Side-chain changes in a minibinder against a Caenorhabditis C-type lectin domain-containing protein

Target sequence: MIFHLILVYFLISFVQAQNKCITNDDDRYIDGACFTFFNIPLNFTAAQEYCQHHAPSAWSILAKETSDTQAIWLAKIAVTEFEMNSGYFWIGVYRETTYDNFKTMDGFYLRYQRFAVMNPSMNYVAARTSDGKWYTLPEERRLPFVCSYYPTNVVQTAANAPRVLKSLKELFYL

Starting binder, 71 residues: MTAEERVMEELAEIVRQVLRKRDPSAEIDVRWGRDEDGSPYLEDAVKGTRIPYLPGEQYLVFIFKAMRARQ

Backbone model:
Amino acid sequence: MIFHLILVYFLISFVQAQNKCITNDDDRYIDGACFTFFNIPLNFTAAQEYCQHHAPSAWSILAKETSDTQAIWLAKIAVTEFEMNSGYFWIGVYRETTYDNFKTMDGFYLRYQRFAVMNPSMNYVAARTSDGKWYTLPEERRLPFVCSYYPTNVVQTAANAPRVLKSLKELFYL
Amino acid sequence: MTAEERVMEELAEIVRQVLRKRDPSAEIDVRWGRDEDGSPYLEDAVKGTRIPYLPGEQYLVFIFKAMRARQ
């Protein structure tokens, strides 16, 4: 009985979370962010530009992953729902040079990472579809990709402003 | 201080901290104010630019505007 109530509560919460993204077509809400899946092989720079101009939100970037939940589910959904069968997809992680630390495409240094292999001469990051682990690959490699954005339909009132602002500080690791 | 003024000061501080995280070496001088008709804005005193806070705008969108203005 308790297990069924917990499972039903989880399913209800998941269904309600699906309404946080701009569309239901190619968007999936996963652990605090919206992800848009494009099975269109592009190099890293072109994929990032595609996110900025063709994804549902004007604030979209190549995907920022912040948890194992996101990494694992992106890889699973990429294959099962969007037929990304080539083994990898671009995510929004890169470094300027081989001497720099990796950043997400919004300009922040990594807090979350899932590297399986980091080739010291390669600066652009793809996720492997089998397990969501990260590999560095050459920029010119043409891969499908995932974009991400945060929901912007949060109700803002004078009463909830402190809570909303606190959640934004947490989002930016402040 | 009004609730609106408290929100604008919090947004200014969030923007300062975000810009510092992106570029720890940058000179950051962001403050909020009101124009002549009372509408609030953030001012980047280093760049000499203003970003008006539009009525009803999501705080997250406003922060992203401030981040993008510096890029």

The modelled site comprised a helical stretch of the target, from Ala161 to Phe172, and loop residues including Trp59, Phe108, Thr152 and Leu174. The binder met it with two helices and the loop preceding the second. All structures and binding outcomes here were computed, not measured. Each variant was compared with the baseline, the best design up to that point.

1. Leu60→Gln changed a residue in the binder's second helix that packed against target Tyr150, Leu168, Leu171 and Phe172. The change was predicted to be strongly unfavorable for binding. No reliable bound structure emerged, probably because this hydrophobic pocket offered a polar amide little compensation for losing water.

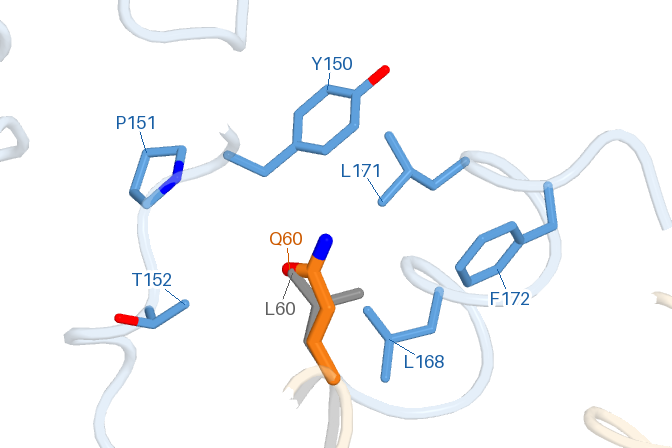
Leu60→Gln overlaid on the baseline pose near target Tyr150, Leu168, Leu171 and Phe172, with the old side chain gray, the new one orange and target residues blue. Dashes in these pictures mark polar contacts in a single prediction; the text counts only contacts that most of the models share.

2. Leu11→Phe altered a first-helix residue that rested on target Leu165. Compared with the baseline, it was predicted to reduce affinity sharply. The binder could not be placed with confidence, which suggested too little room for a rigid aromatic ring.

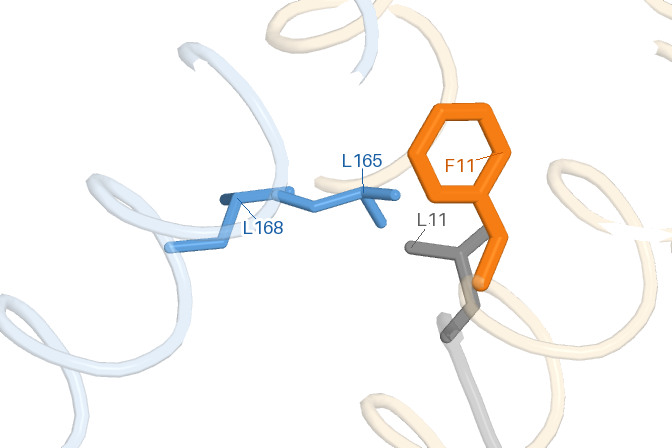
Leu11→Phe beside target Leu165 and Leu168.

3. Leu60→Ile put an isomer in place of the leucine contacting target Tyr150, Leu168, Leu171 and Phe172. In the model, this disfavored binding. Isoleucine kept Tyr150 and Leu168 but lost the other two, while binder Glu10 gained packing against target Lys169. Branching nearer the backbone apparently fitted the pocket less well.

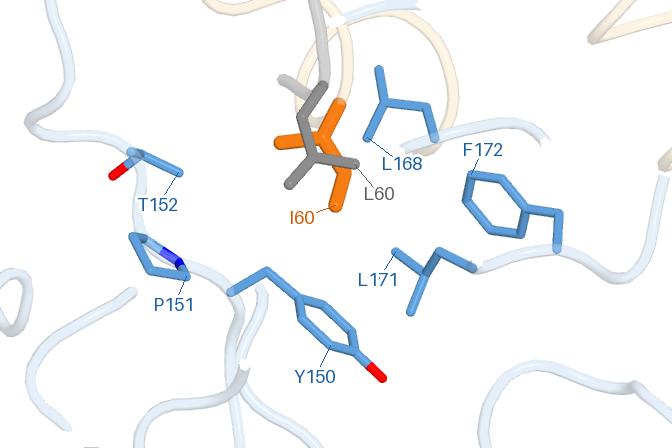
Leu60→Ile among target Tyr150, Leu168, Leu171 and Phe172.

4. Leu60→Asp introduced a short acidic side chain where leucine filled that same pocket. The change was computed to be highly unfavorable for binding. It gave no dependable pose, consistent with the cost of burying a charge among nonpolar groups.

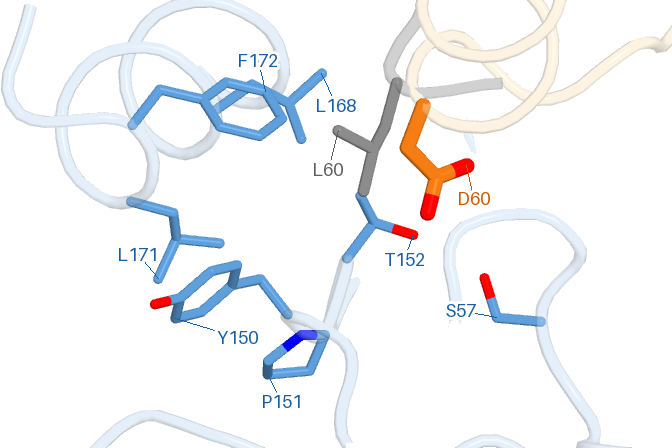
Leu60→Asp near target Tyr150, Leu168, Leu171 and Phe172.

5. Ile14→Ser shortened a first-helix residue that lay against target Lys169 and Leu174. Predicted affinity fell far below that of the baseline. The bound arrangement became uncertain, perhaps because serine left too little nonpolar surface to pack against the target.

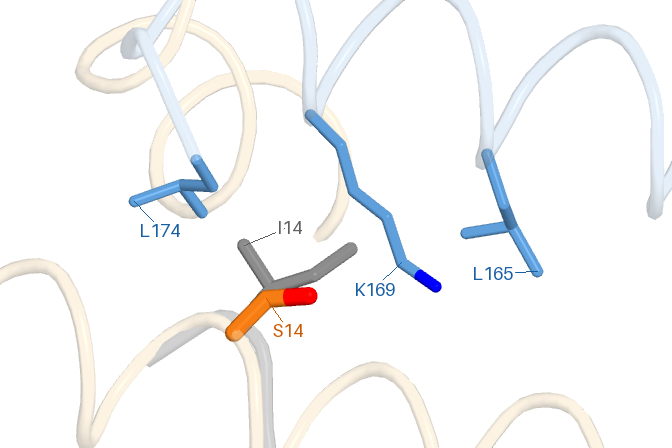
Ile14→Ser overlaid on the baseline pose near target Leu165, Lys169 and Leu174.

6. Phe64→Ile replaced a second-helix ring that touched target Trp59 and Phe172 with a branched aliphatic group. This strongly disfavored modelled binding. No convincing complex formed, and isoleucine probably lacked the reach and flat face needed to engage both aromatic partners.

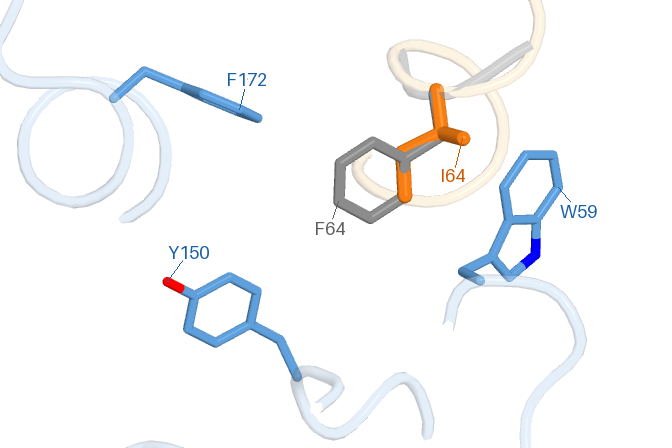
Phe64→Ile overlaid on the baseline pose near target Trp59, Tyr150 and Phe172.

7. Leu60→Glu placed a longer acid at the position contacting target Tyr150, Leu168, Leu171 and Phe172. It was predicted to be very unfavorable for binding. As with aspartate, the pose was unreliable, so an extra methylene apparently did not relieve the cost of burying a carboxylate.

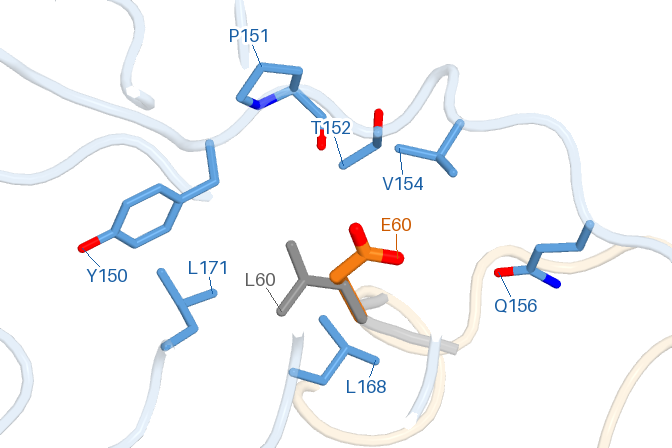
Leu60→Glu overlaid on the baseline pose near target Tyr150, Leu168 and Leu171.

8. Phe64→Tyr added a hydroxyl to the binder ring that met target Trp59 and Phe172. The variant was predicted to enhance affinity greatly and became the baseline. Tyrosine retained both partners, and binder Glu10 gained packing against target Lys169, as it had with Leu60→Ile. Keeping a ring probably preserved the aromatic fit, but the hydroxyl had no identified hydrogen bond, and the contacts did not explain the large gain.

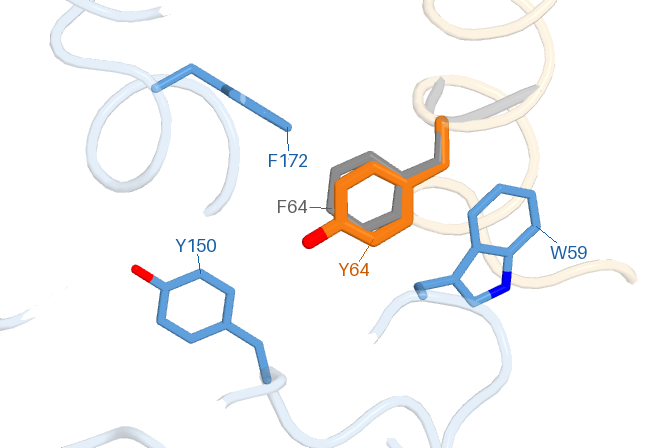
Phe64→Tyr beside target Trp59, Tyr150 and Phe172.

9. Arg22→Glu reversed the charge of a first-helix residue that packed on target Phe108 in the new baseline. In the calculation, this heavily disfavored binding and left no trustworthy pose. Glutamate lacked the flat guanidinium group that can lie against an aromatic ring, and nearby target Asp106 may have repelled it.

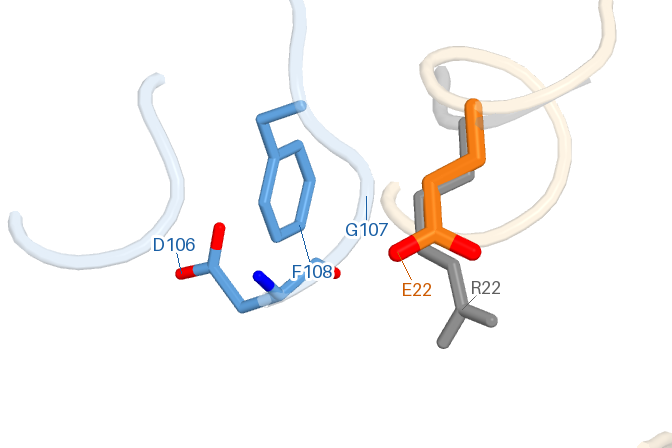
Arg22→Glu overlaid on the baseline pose near target Asp106, Gly107 and Phe108.

10. Gln58→Asp changed a binder loop residue that touched target Thr152 and hydrogen-bonded to the backbone of target Val154. It was predicted to be markedly unfavorable for binding. Aspartate kept the Thr152 contact but lost the hydrogen bond, plausibly because it was shorter and had no side-chain donor.

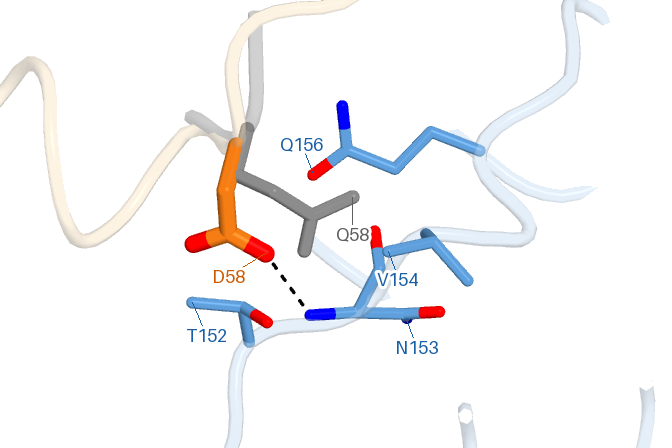
Gln58→Asp beside target Thr152, Asn153, Val154 and Gln156.

11. Leu11→Val trimmed the binder side chain resting on target Leu165. Relative to the baseline, it was expected to reduce affinity. Valine only grazed Leu165. Binder Gln58 gained packing with target Gln156, but binder Lys21 and Leu60 lost packing with target Tyr173 and Leu171, respectively. Taken with the phenylalanine result, this suggested a space best filled by a medium-sized side chain.

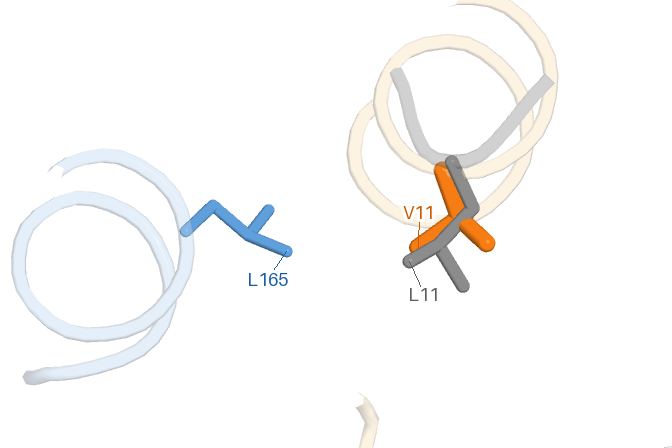
Leu11→Val beside target Leu165.

12. Arg22→Lys kept the positive charge of the binder residue lying on target Phe108. The change strongly disfavored predicted binding. Lysine still touched Phe108 and added a hydrogen bond to the backbone of target Asp106, so the contacts did not account for the loss. Both replacements here lacked the guanidinium group, which may have mattered more than charge alone.

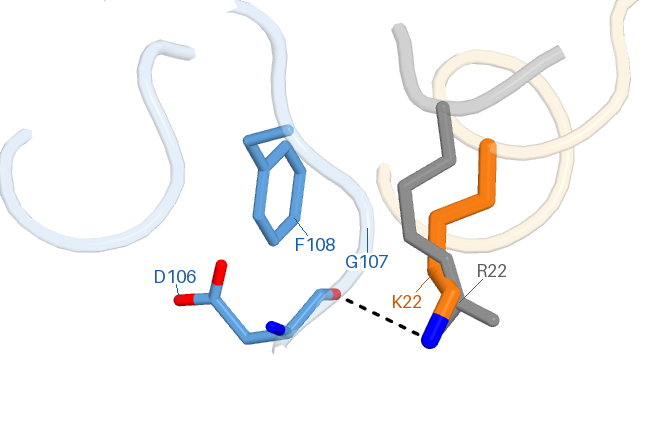
Arg22→Lys beside target Asp106, Gly107 and Phe108.

13. Arg68→Ser shortened a second-helix residue that packed on target Trp59 and hydrogen-bonded to the backbone of target Ala58. It was computed to be very unfavorable for binding. Serine made only marginal contact with Trp59 and lost the hydrogen bond, presumably for lack of reach.

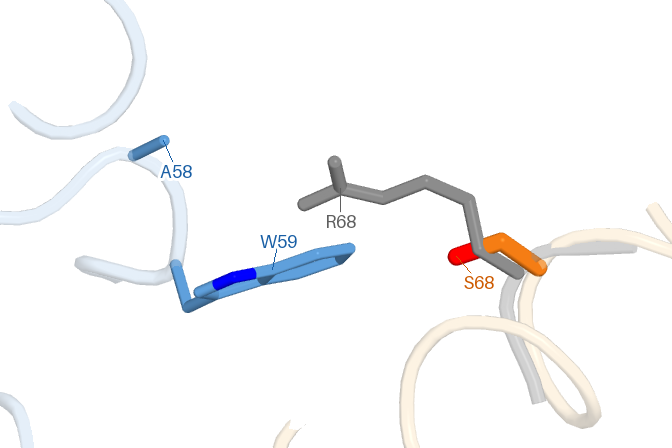
Arg68→Ser beside target Ala58 and Trp59.

14. Ile14→Thr put a smaller, partly polar residue where the baseline's isoleucine touched target Leu165, Lys169 and Leu174. It was predicted to enhance affinity substantially and joined Tyr64 in the baseline. Threonine packed only on Lys169. Binder Val7 gained contacts with target Ala158 and Ala161, and binder Gln17 formed a hydrogen bond to Lys169, while binder Glu10 lost its packing on Leu165 and Lys169 and its salt bridge to the latter. The first helix may have settled differently, with threonine retaining a methyl group for packing that serine lacked. Serine, however, had been tested only before Tyr64 was introduced.

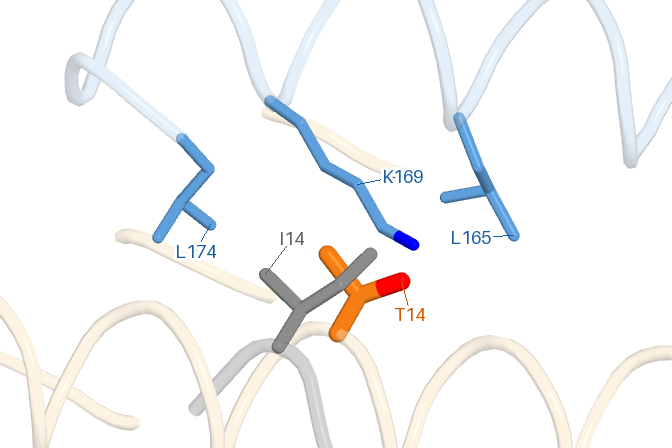
Ile14→Thr beside target Leu165, Lys169 and Leu174.

15. Glu10→Arg reversed the charge of a first-helix residue that now contacted target Pro162. In the model, this greatly disfavored binding, and no confident placement was found. The baseline had already lost this residue's salt bridge, so added bulk or repulsion from target Lys169 was a possible cause.

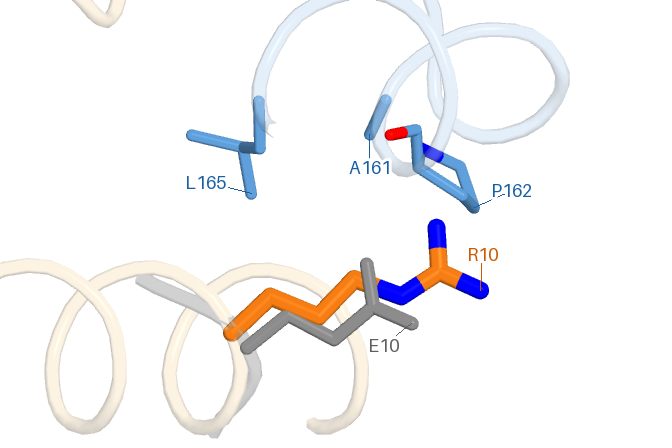
Glu10→Arg overlaid on the baseline pose near target Ala161, Pro162 and Leu165.

16. Lys65→Asn changed a second-helix residue that lay against target Trp59. It was predicted to be strongly unfavorable for binding. The complex was poorly defined, possibly because asparagine lacked the long, positively charged chain that suits an indole ring and was also a weaker helix former.

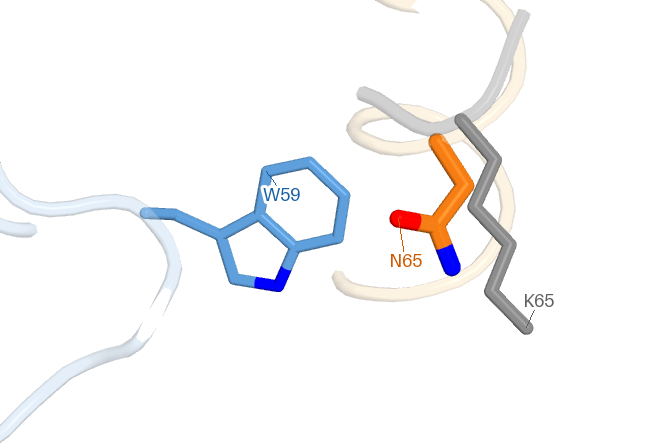
Lys65→Asn overlaid on the baseline pose near target Trp59.

The best design overall carried Ile14→Thr/Phe64→Tyr. It had a confidently modelled interface and was predicted to bind far better than the starting binder.

Final binder: MTAEERVMEELAETVRQVLRKRDPSAEIDVRWGRDEDGSPYLEDAVKGTRIPYLPGEQYLVFIYKAMRARQ

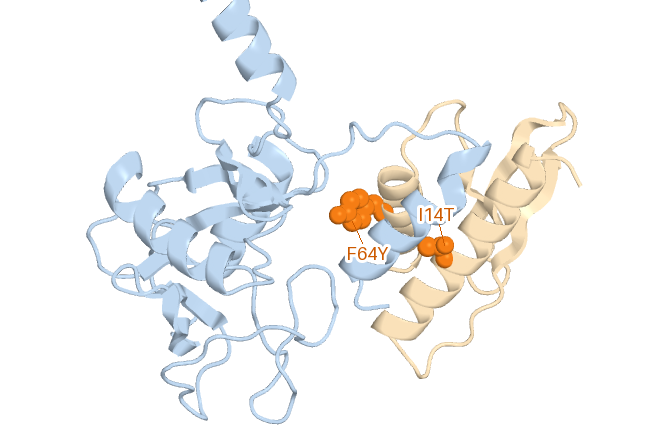
The final complex, with the target pale blue, the binder pale orange and the changed side chains, Thr14 and Tyr64, as orange spheres.

The predictions favored a hydrophobic center with closely fitted side chains. Binder position 60 preferred leucine against target Leu168, Leu171 and Phe172, and position 64 preferred an aromatic ring, especially tyrosine, against target Trp59 and Phe172. On the first helix, leucine was favored at 11 and threonine at 14. Around this center, the models favored long side chains: binder Lys65 and Arg68 on target Trp59, binder Arg22 on target Phe108, and binder Gln58 reaching the backbone of target Val154. Binder Val18, Tyr59 and Met67 also contributed contacts but were not varied.

The predictions argued against polar or acidic residues at binder position 60, a ring or a smaller residue at 11, serine at 14, isoleucine at 64, and shorter side chains at 58, 65 and 68. They also disfavored charge reversal at 10 or 22, and even lysine in place of Arg22.